# Designing a minibinder for a Nocardioides DksA/TraR zinc finger protein

The target is a zinc finger DksA/TraR C4-type domain-containing protein from Nocardioides.

Target sequence: MRVSHQLDQQSPDHSTDHFADLLAEAEQTRRNQLAGLPPDTSLVSAAHRASVTRILNSILAAQARLNAGTYGLCDDCKHEIDNRSLRARPWTTLCDPCIRR

Starting binder: ESERERLERERAQDLEVLMRAYRRAYRAARRVRGSRRTIRQLRQLLRRMRQILDKIRDRDDYEYEFREFIRLQKQLEELIRRSR

Backbone model:
């Protein structure tokens, strides 16, 4: 089961397509950000590039989880991640209670 | 190490880099001799940079804040350069 307890077969692929679309948009955004970064070698610019790269890697991992049917589970507590968090940051690996703890 | 702890460590590392850059900018700005308007502009840029650092402490996604910090840093450096 993906994000919720529903099977893909009950609902059209709209919710799977929705998160897949959100992740694809997020991926393109991060790739555009990386491509547009100046060749500045300062420590600040390097940290910025590394930060965006970490987010891109998280997006790619979320796409893999979506394809594998394990998307939407919190890495720390193993409960389902709240829908508000997934819509806001579809690559998130933590539910709201675990983020705040 | 839990996932939350890893994410907080990464934020702390990013903040350390930005805080060092902020302190360097602050010291450079204090040495500028110029008009009262120039000194006020430098102080305004530094205040905005500090506000961004405060926002990063509480945000889950701070890429925008990172870009804004860099933009302000470049504006500050240019103002310092033109004030010499």
């Amino acid at each position: 089961m993906r994000v919720s307890h529903q099977l893909d077969q009950q609902s059209p692929d709209h919710s799977t397509d929705h998160f897949a679309d959100l992740l694809a948009e997020a991926e393109q955004t991060r790739r555009n950000q990386l491509a547009g970064l100046p060749p500045d070698t300062s420590l600040v610019s390097a940290a910025h590039r590394a930060s965006v790269t970490r987010i891109l890697n998280s997006i790619l991992a979320a796409q893999a989880r979506l394809n594998a049917g394990t998307y939407g589970l919190c890495d720390d507590c193993k409960h389902e991640i709240d829908n508000r968090s997934l819509r806001a940051r579809p690559w998130t690996t933590l539910c709201d209670p675990c983020i705040r703890r | 190490e839990s996932e939350r702890e890893r994410l907080e460590r990464e934020r702390a590392q990013d903040l350390e880099v930005l805080m060092r850059a902020y302190r360097r900018a602050y010291r450079a700005a204090r040495r500028v001799r110029g008009s009262r308007r120039t000194i006020r502009q430098l102080r305004q840029l530094l205040r905005r940079m500090r506000q961004i650092l405060d926002k990063i402490r509480d945000r889950d996604d701070y890429e925008y804040e990172f870009r804004e910090f860099i933009r302000l840093q470049k504006q500050l450096e240019e103002l310092i350069r033109r004030s010499r």

Every structure and binding outcome here is computed, and none is measured.

## The first helix and the loop

What happens with tyrosine in place of the binder's Arg4, tryptophan in place of Glu10 and tyrosine in place of Asp14? Arg4 touches the target's Asp76, Leu94, Ile99 and Arg101, and both acids form salt bridges with its Arg54.

Result: A large predicted loss, with no reliable placement of the binder. Removing both charge partners of Arg54 may contribute.

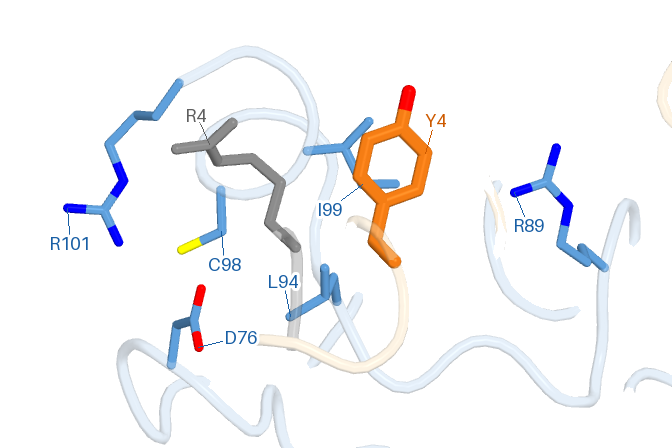
Tyrosine in place of Arg4 near the target's Asp76, Leu94 and Arg101, with the old side chain gray, the new one orange and target residues blue. These views use one predicted model apiece and draw its polar contacts as dashes; the text follows the consensus of the predictions, so the two can differ.

How does the binder fare with tyrosine in place of Leu18, which rests on the target's Val44, and serine in place of Asp60, which pairs with its Arg89?

Result: It is predicted to bind much worse. Tyr18 still meets Val44, but Ser60 has no lasting contact, and the binder's Glu63 loses its hydrogen bond to the target's His48. Either mutation could be responsible.

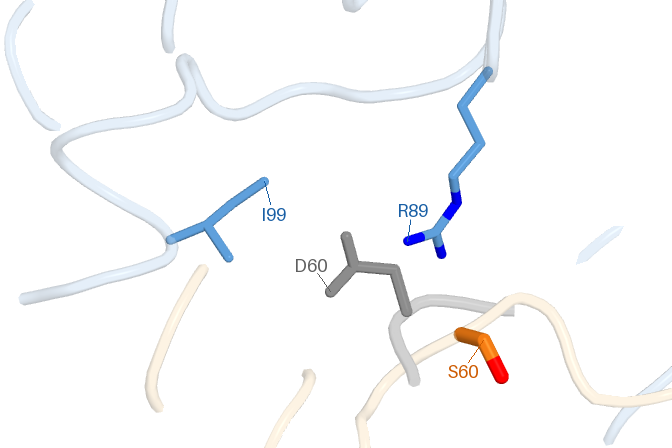
Serine in place of Asp60, with the target's Arg89 and Ile99.

What about aspartate in place of Glu3, leucine in place of Glu10 and lysine in place of Ile70? On the target, Glu3 touches Asp75, Asp76, Thr93 and Leu94, Glu10 pairs with Arg54, and Ile70, in the binder's third helix, lies against Val44 and His48.

Result: The variant is far inferior by the score, and its pose is uncertain. Losing a salt bridge while putting charge into a nonpolar contact is a plausible cause.

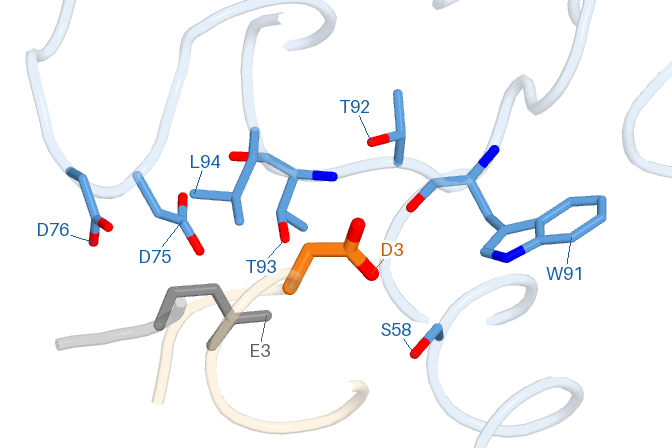
Aspartate in place of Glu3, overlaid on the earlier pose near the target's Asp75, Asp76 and Thr93.

What follows from asparagine in place of Leu7, which grazes the target's Leu94, and valine in place of Leu18, which meets its Val44?

Result: The pair is expected to hurt. Neither new residue holds a contact, and the binder's Glu3 and Arg4 lose their backbone hydrogen bonds to the target's Asp76. Valine may be too short to reach Val44.

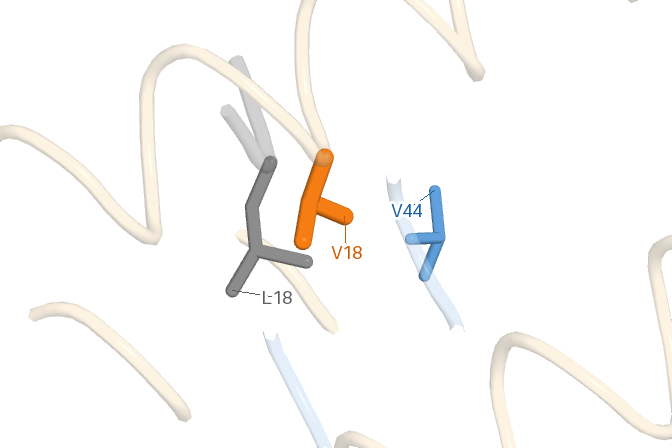
Valine in place of Leu18, with the target's Val44.

## The third helix and its neighbors

What if the binder takes alanine in place of Leu7, tyrosine in place of Asp60 and lysine in place of Glu63? Leu7 brushes the target's Leu94, Asp60 pairs with Arg89, and Glu63 hydrogen-bonds to Gln33 and His48.

Result: The predicted loss is large, and no dependable pose emerges. Lysine may be unwelcome near the target's Arg30, though its effect is not isolated.

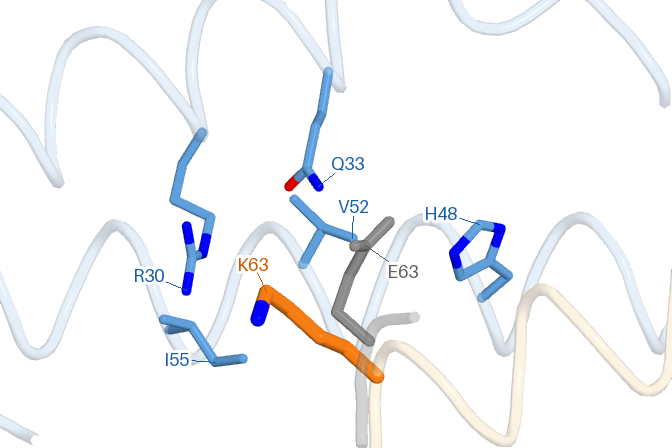
Lysine in place of Glu63, with the target's Arg30, Gln33 and His48.

How do threonine in place of Asp14 and glutamine in place of Phe66 compare? Asp14 pairs with the target's Arg54, and Phe66 covers its Ala47, His48 and Ser51.

Result: This variant is predicted to bind worse. Gln66 hydrogen-bonds to Ser51 and the backbone of Ala47, while Thr14 only skims Ser51. The new bonds apparently cannot repay the loss of an aromatic ring and a salt bridge.

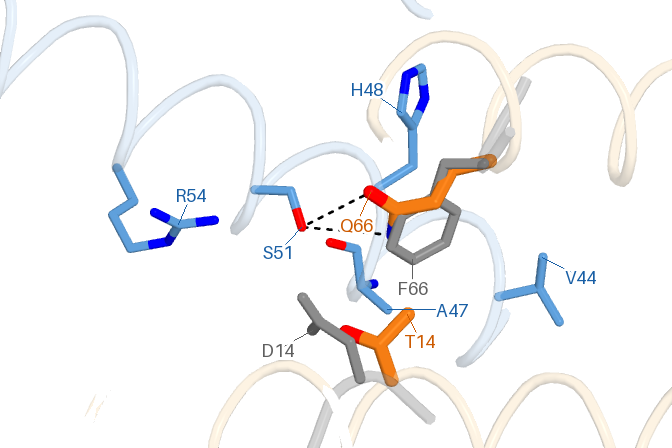
Glutamine in place of Phe66 and threonine in place of Asp14, with the target's Ala47, His48, Ser51 and Arg54.

What comes of isoleucine in place of Leu18, next to the target's Val44, and histidine in place of Arg67, which leans on its His48?

Result: A predicted loss. His67 keeps the contact, but Ile18 has no steady partner, suggesting that side-chain shape matters beside Val44.

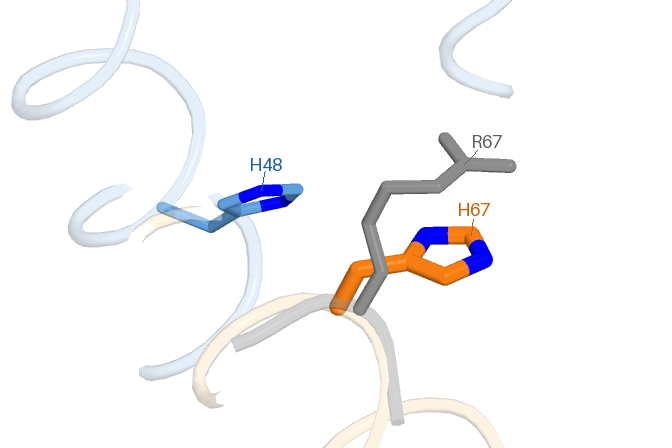
Histidine in place of Arg67, with the target's His48.

## Along the first helix and across to the loop

What is the effect of serine in place of Asp14, a partner of the target's Arg54, and isoleucine in place of Val17, which sits against its Leu43, Val44 and Ala47?

Result: These mutations are expected to hurt badly. Ile17 keeps the same neighbors, but Ser14 holds none, and the binder's Glu3 loses contact with the target's Asp75, Asp76 and Thr93. The missing salt bridge is a likely contributor.

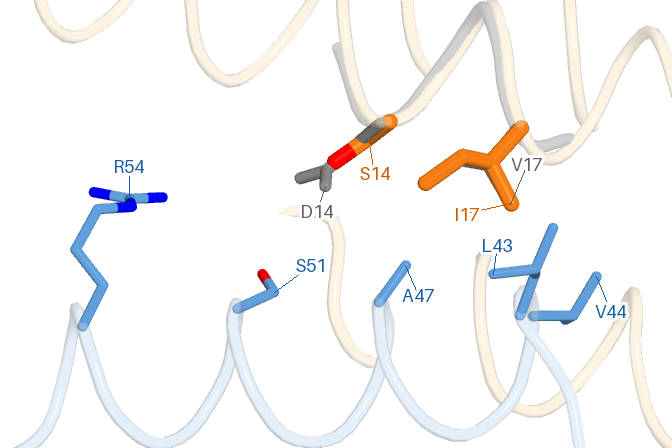
Isoleucine in place of Val17 and serine in place of Asp14, with the target's Leu43, Val44, Ala47 and Arg54.

What happens with threonine in place of Ser2, methionine in place of Leu7 and proline in place of Asp60? Ser2 and Leu7 lightly touch the target's Asp76 and Leu94 respectively, and Asp60 pairs with its Arg89.

Result: A predicted gain makes this the best design so far, and all three mutations carry forward. Thr2 still only grazes Asp76, but Met7 settles against Leu94, and Pro60 against Arg89 and Ile99. Added nonpolar contact may outweigh the lost salt bridge, though no single mutation can be credited.

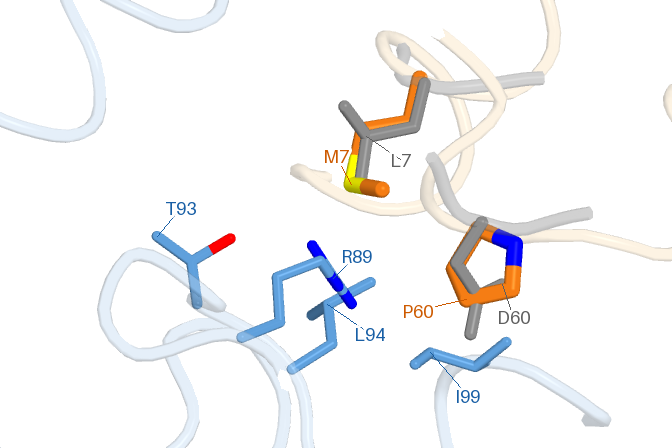
Proline in place of Asp60 and methionine in place of Leu7, with the target's Arg89, Leu94 and Ile99.

How does this new design respond to glutamine in place of Arg4 and leucine in place of Val17? Arg4 touches the target's Asp76 and Leu94 and lies against the like-charged Arg101, while Val17 meets Leu43 and Val44.

Result: The variant is inferior by the score. Gln4 trades packing on Arg101 for a hydrogen bond to its backbone, and Leu17 keeps the same partners. The contacts offer no clear explanation.

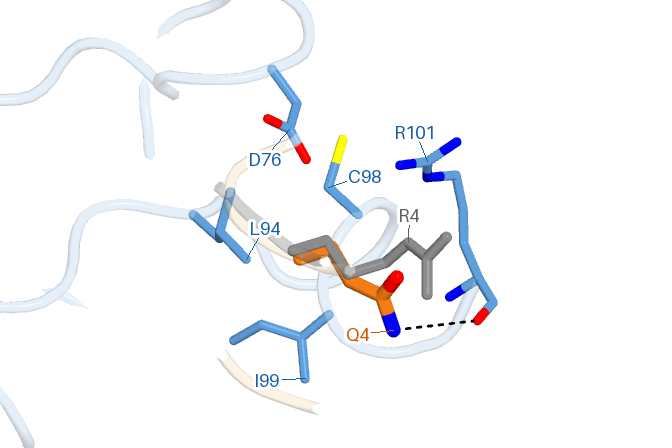
Glutamine in place of Arg4, with the target's Asp76, Leu94 and Arg101.

## Contacts around the target's Ser51

What about methionine in place of Glu10, which pairs with the target's Arg54, and tyrosine in place of Phe66, which lies over its Ala47, His48 and Ser51?

Result: Binding is predicted to be much worse, with no trustworthy pose. The salt bridge is no longer possible, and tyrosine's hydroxyl may also fit poorly.

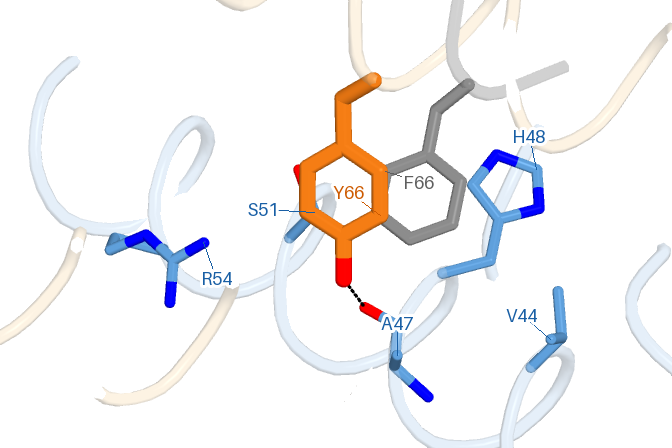
Tyrosine in place of Phe66, with the target's Ala47, His48 and Ser51.

How do tryptophan in place of Glu10 and leucine in place of Glu63 perform? Glu10 pairs with the target's Arg54, and Glu63 hydrogen-bonds to Gln33 and His48 while touching Val52 and Ile55.

Result: A large predicted loss. Trp10 lies against Arg54, and Leu63 against Arg30, Ser51, Val52 and Ile55. Packing seems a poor substitute for acids beside these target arginines.

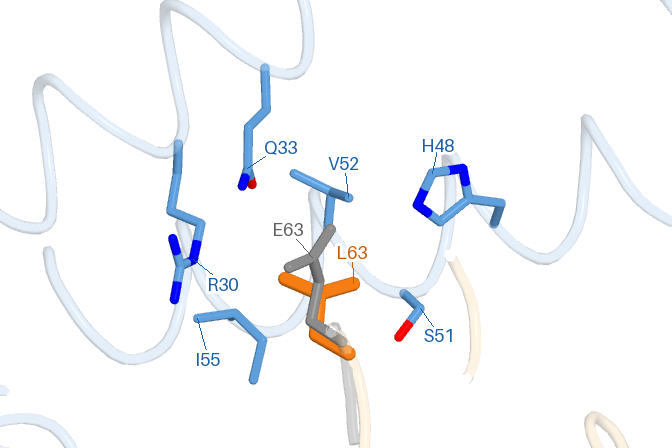
Leucine in place of Glu63, with the target's Arg30, Ser51, Val52 and Ile55.

What follows from valine in place of Glu3, leucine in place of Glu8 and methionine in place of Glu63? On the target, Glu3 touches Asp75, Asp76, Thr93 and Leu94, Glu8 skims Arg101, and Glu63 hydrogen-bonds to Gln33 and His48.

Result: The combination is expected to hurt greatly. Val3 touches Asp75 and Leu94, Leu8 holds nothing steadily, and Met63 meets Ser51, Val52 and Ile55. Binder positions 3 and 4 both lose their backbone bonds to Asp76, which may loosen that end of the helix.

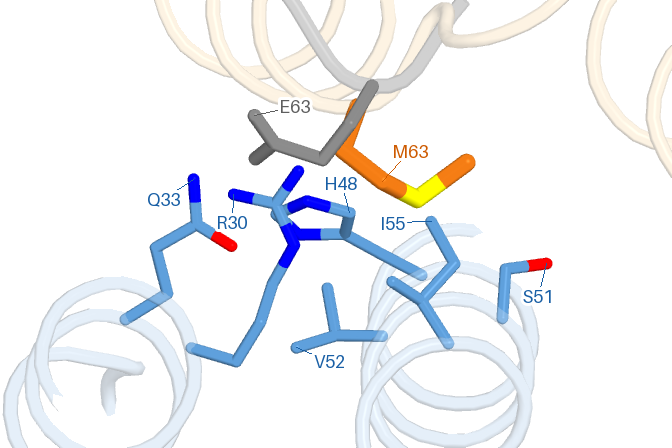
Methionine in place of Glu63, with the target's Ser51, Val52 and Ile55.

## The first helix and the rim of the interface

What if the binder has glycine in place of Arg4, tryptophan in place of Leu18 and glutamine in place of Glu63? Arg4 touches the target's Asp76, Leu94 and Arg101, Leu18 meets Val44, and Glu63 bonds to Gln33 and His48.

Result: By the score it is far inferior, and its placement is unresolved. Glycine removes side-chain packing and tends to weaken helices, one of several possible causes.

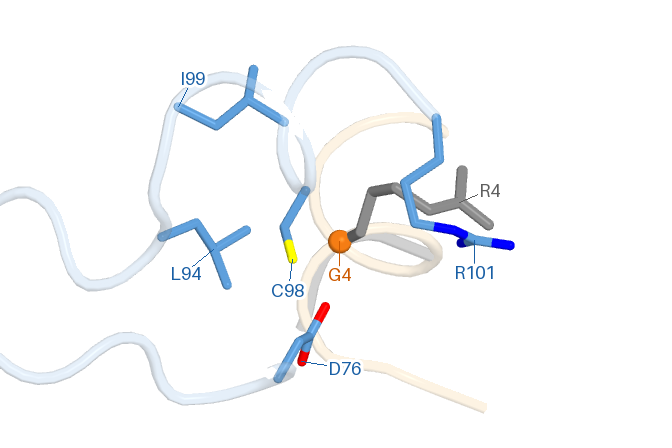
Glycine in place of Arg4, with the target's Asp76, Leu94 and Arg101.

What comes of glutamate in place of Asp14, aspartate in place of Val17 and arginine in place of Asp61? The original residues contact, in turn, the target's Arg54, its Leu43 and Val44, and its Arg89.

Result: The predicted loss is severe, leaving no convincing pose. Asp17 would put charge on a nonpolar patch, and Arg61 might repel Arg89.

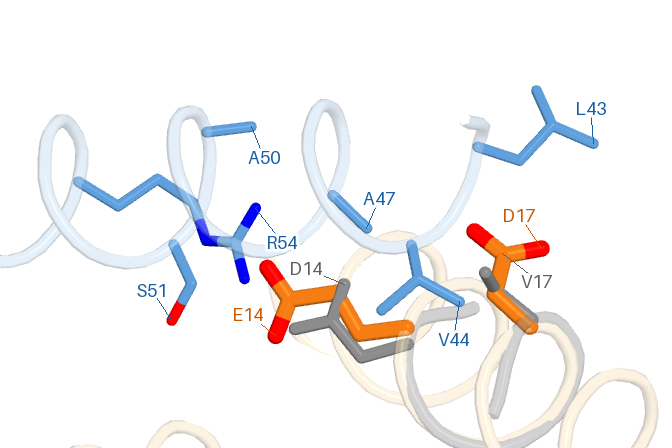
Aspartate in place of Val17 and glutamate in place of Asp14, overlaid on the earlier pose near the target's Leu43, Val44 and Arg54.

How does the binder fare with tyrosine in place of both Thr2 and Glu3, and glutamate in place of Leu18? Thr2 grazes the target's Asp76, Glu3 touches Asp75, Asp76, Thr93 and Leu94, and Leu18 meets Val44.

Result: It is predicted to bind far worse and cannot be placed reliably. The rings may crowd the helix tip, and glutamate is a poor chemical match for Val44.

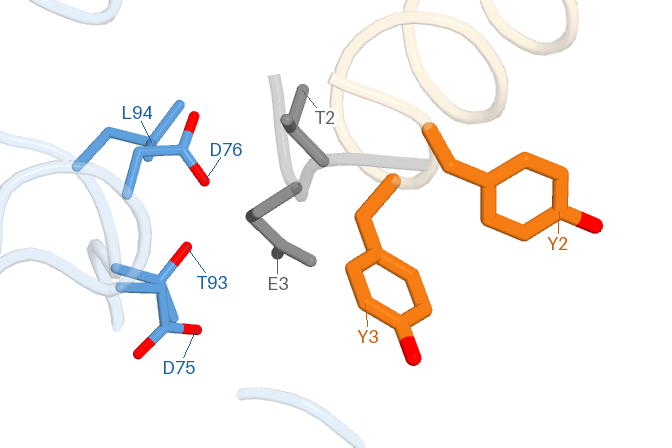
Tyrosine in place of Glu3 and Thr2, overlaid on the earlier pose near the target's Asp75, Asp76 and Leu94.

What happens with alanine in place of Glu3 and serine in place of Asp61? Glu3 hydrogen-bonds to the target's Thr93 and Asp76, touches Leu94 and sits near the like-charged Asp75, while Asp61 rests on Arg89.

Result: The pair is expected to help, and both mutations are kept. Ala3 retains the backbone bond to Asp76 and the Leu94 contact, while Ser61 only brushes Arg89. The binder's Glu63 exchanges its hydrogen bonds for a salt bridge with the target's Arg30. This pairing and relief of repulsion near Asp75 may both contribute.

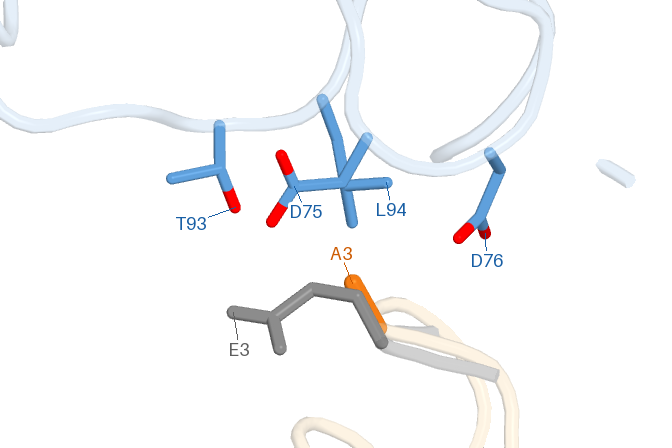
Alanine in place of Glu3, with the target's Asp75, Asp76, Thr93 and Leu94.

## What the target asks of a binder

The best design overall carries Thr2, Ala3, Met7, Pro60 and Ser61. It is predicted to bind better than the start, with a confidently modelled interface.

Final binder: ETARERMERERAQDLEVLMRAYRRAYRAARRVRGSRRTIRQLRQLLRRMRQILDKIRDRPSYEYEFREFIRLQKQLEELIRRSR

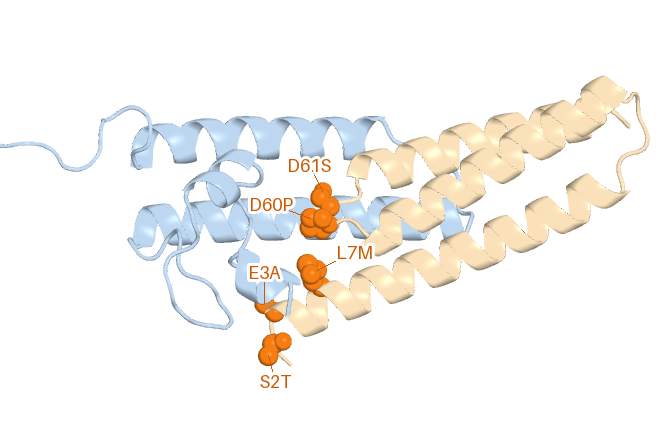
The final complex, with the target pale blue, the binder pale orange and side chains that differ from the start as orange spheres.

The predictions favor acids at binder positions 10 and 14 facing the target's Arg54, and at 63 facing its Arg30. They favor nonpolar packing by the binder's Val17, Leu18, Phe66 and Ile70 on the target helix spanning Leu43 to Ser51.

At the tip of the binder's first helix, they favor a small residue at 3, arginine at 4 and methionine at 7, all against the target's Leu94, with backbone bonds from 3 and 4 to its Asp76. Proline at binder position 60 supplies packing on the target's Ile99.

Because mutations were always combined, these preferences are inferences. The predictions argue against replacing the acids that face Arg54 and Arg30, placing charge against Val44, reshaping the binder's Leu18 or Phe66, and crowding the helix tip beside Asp76.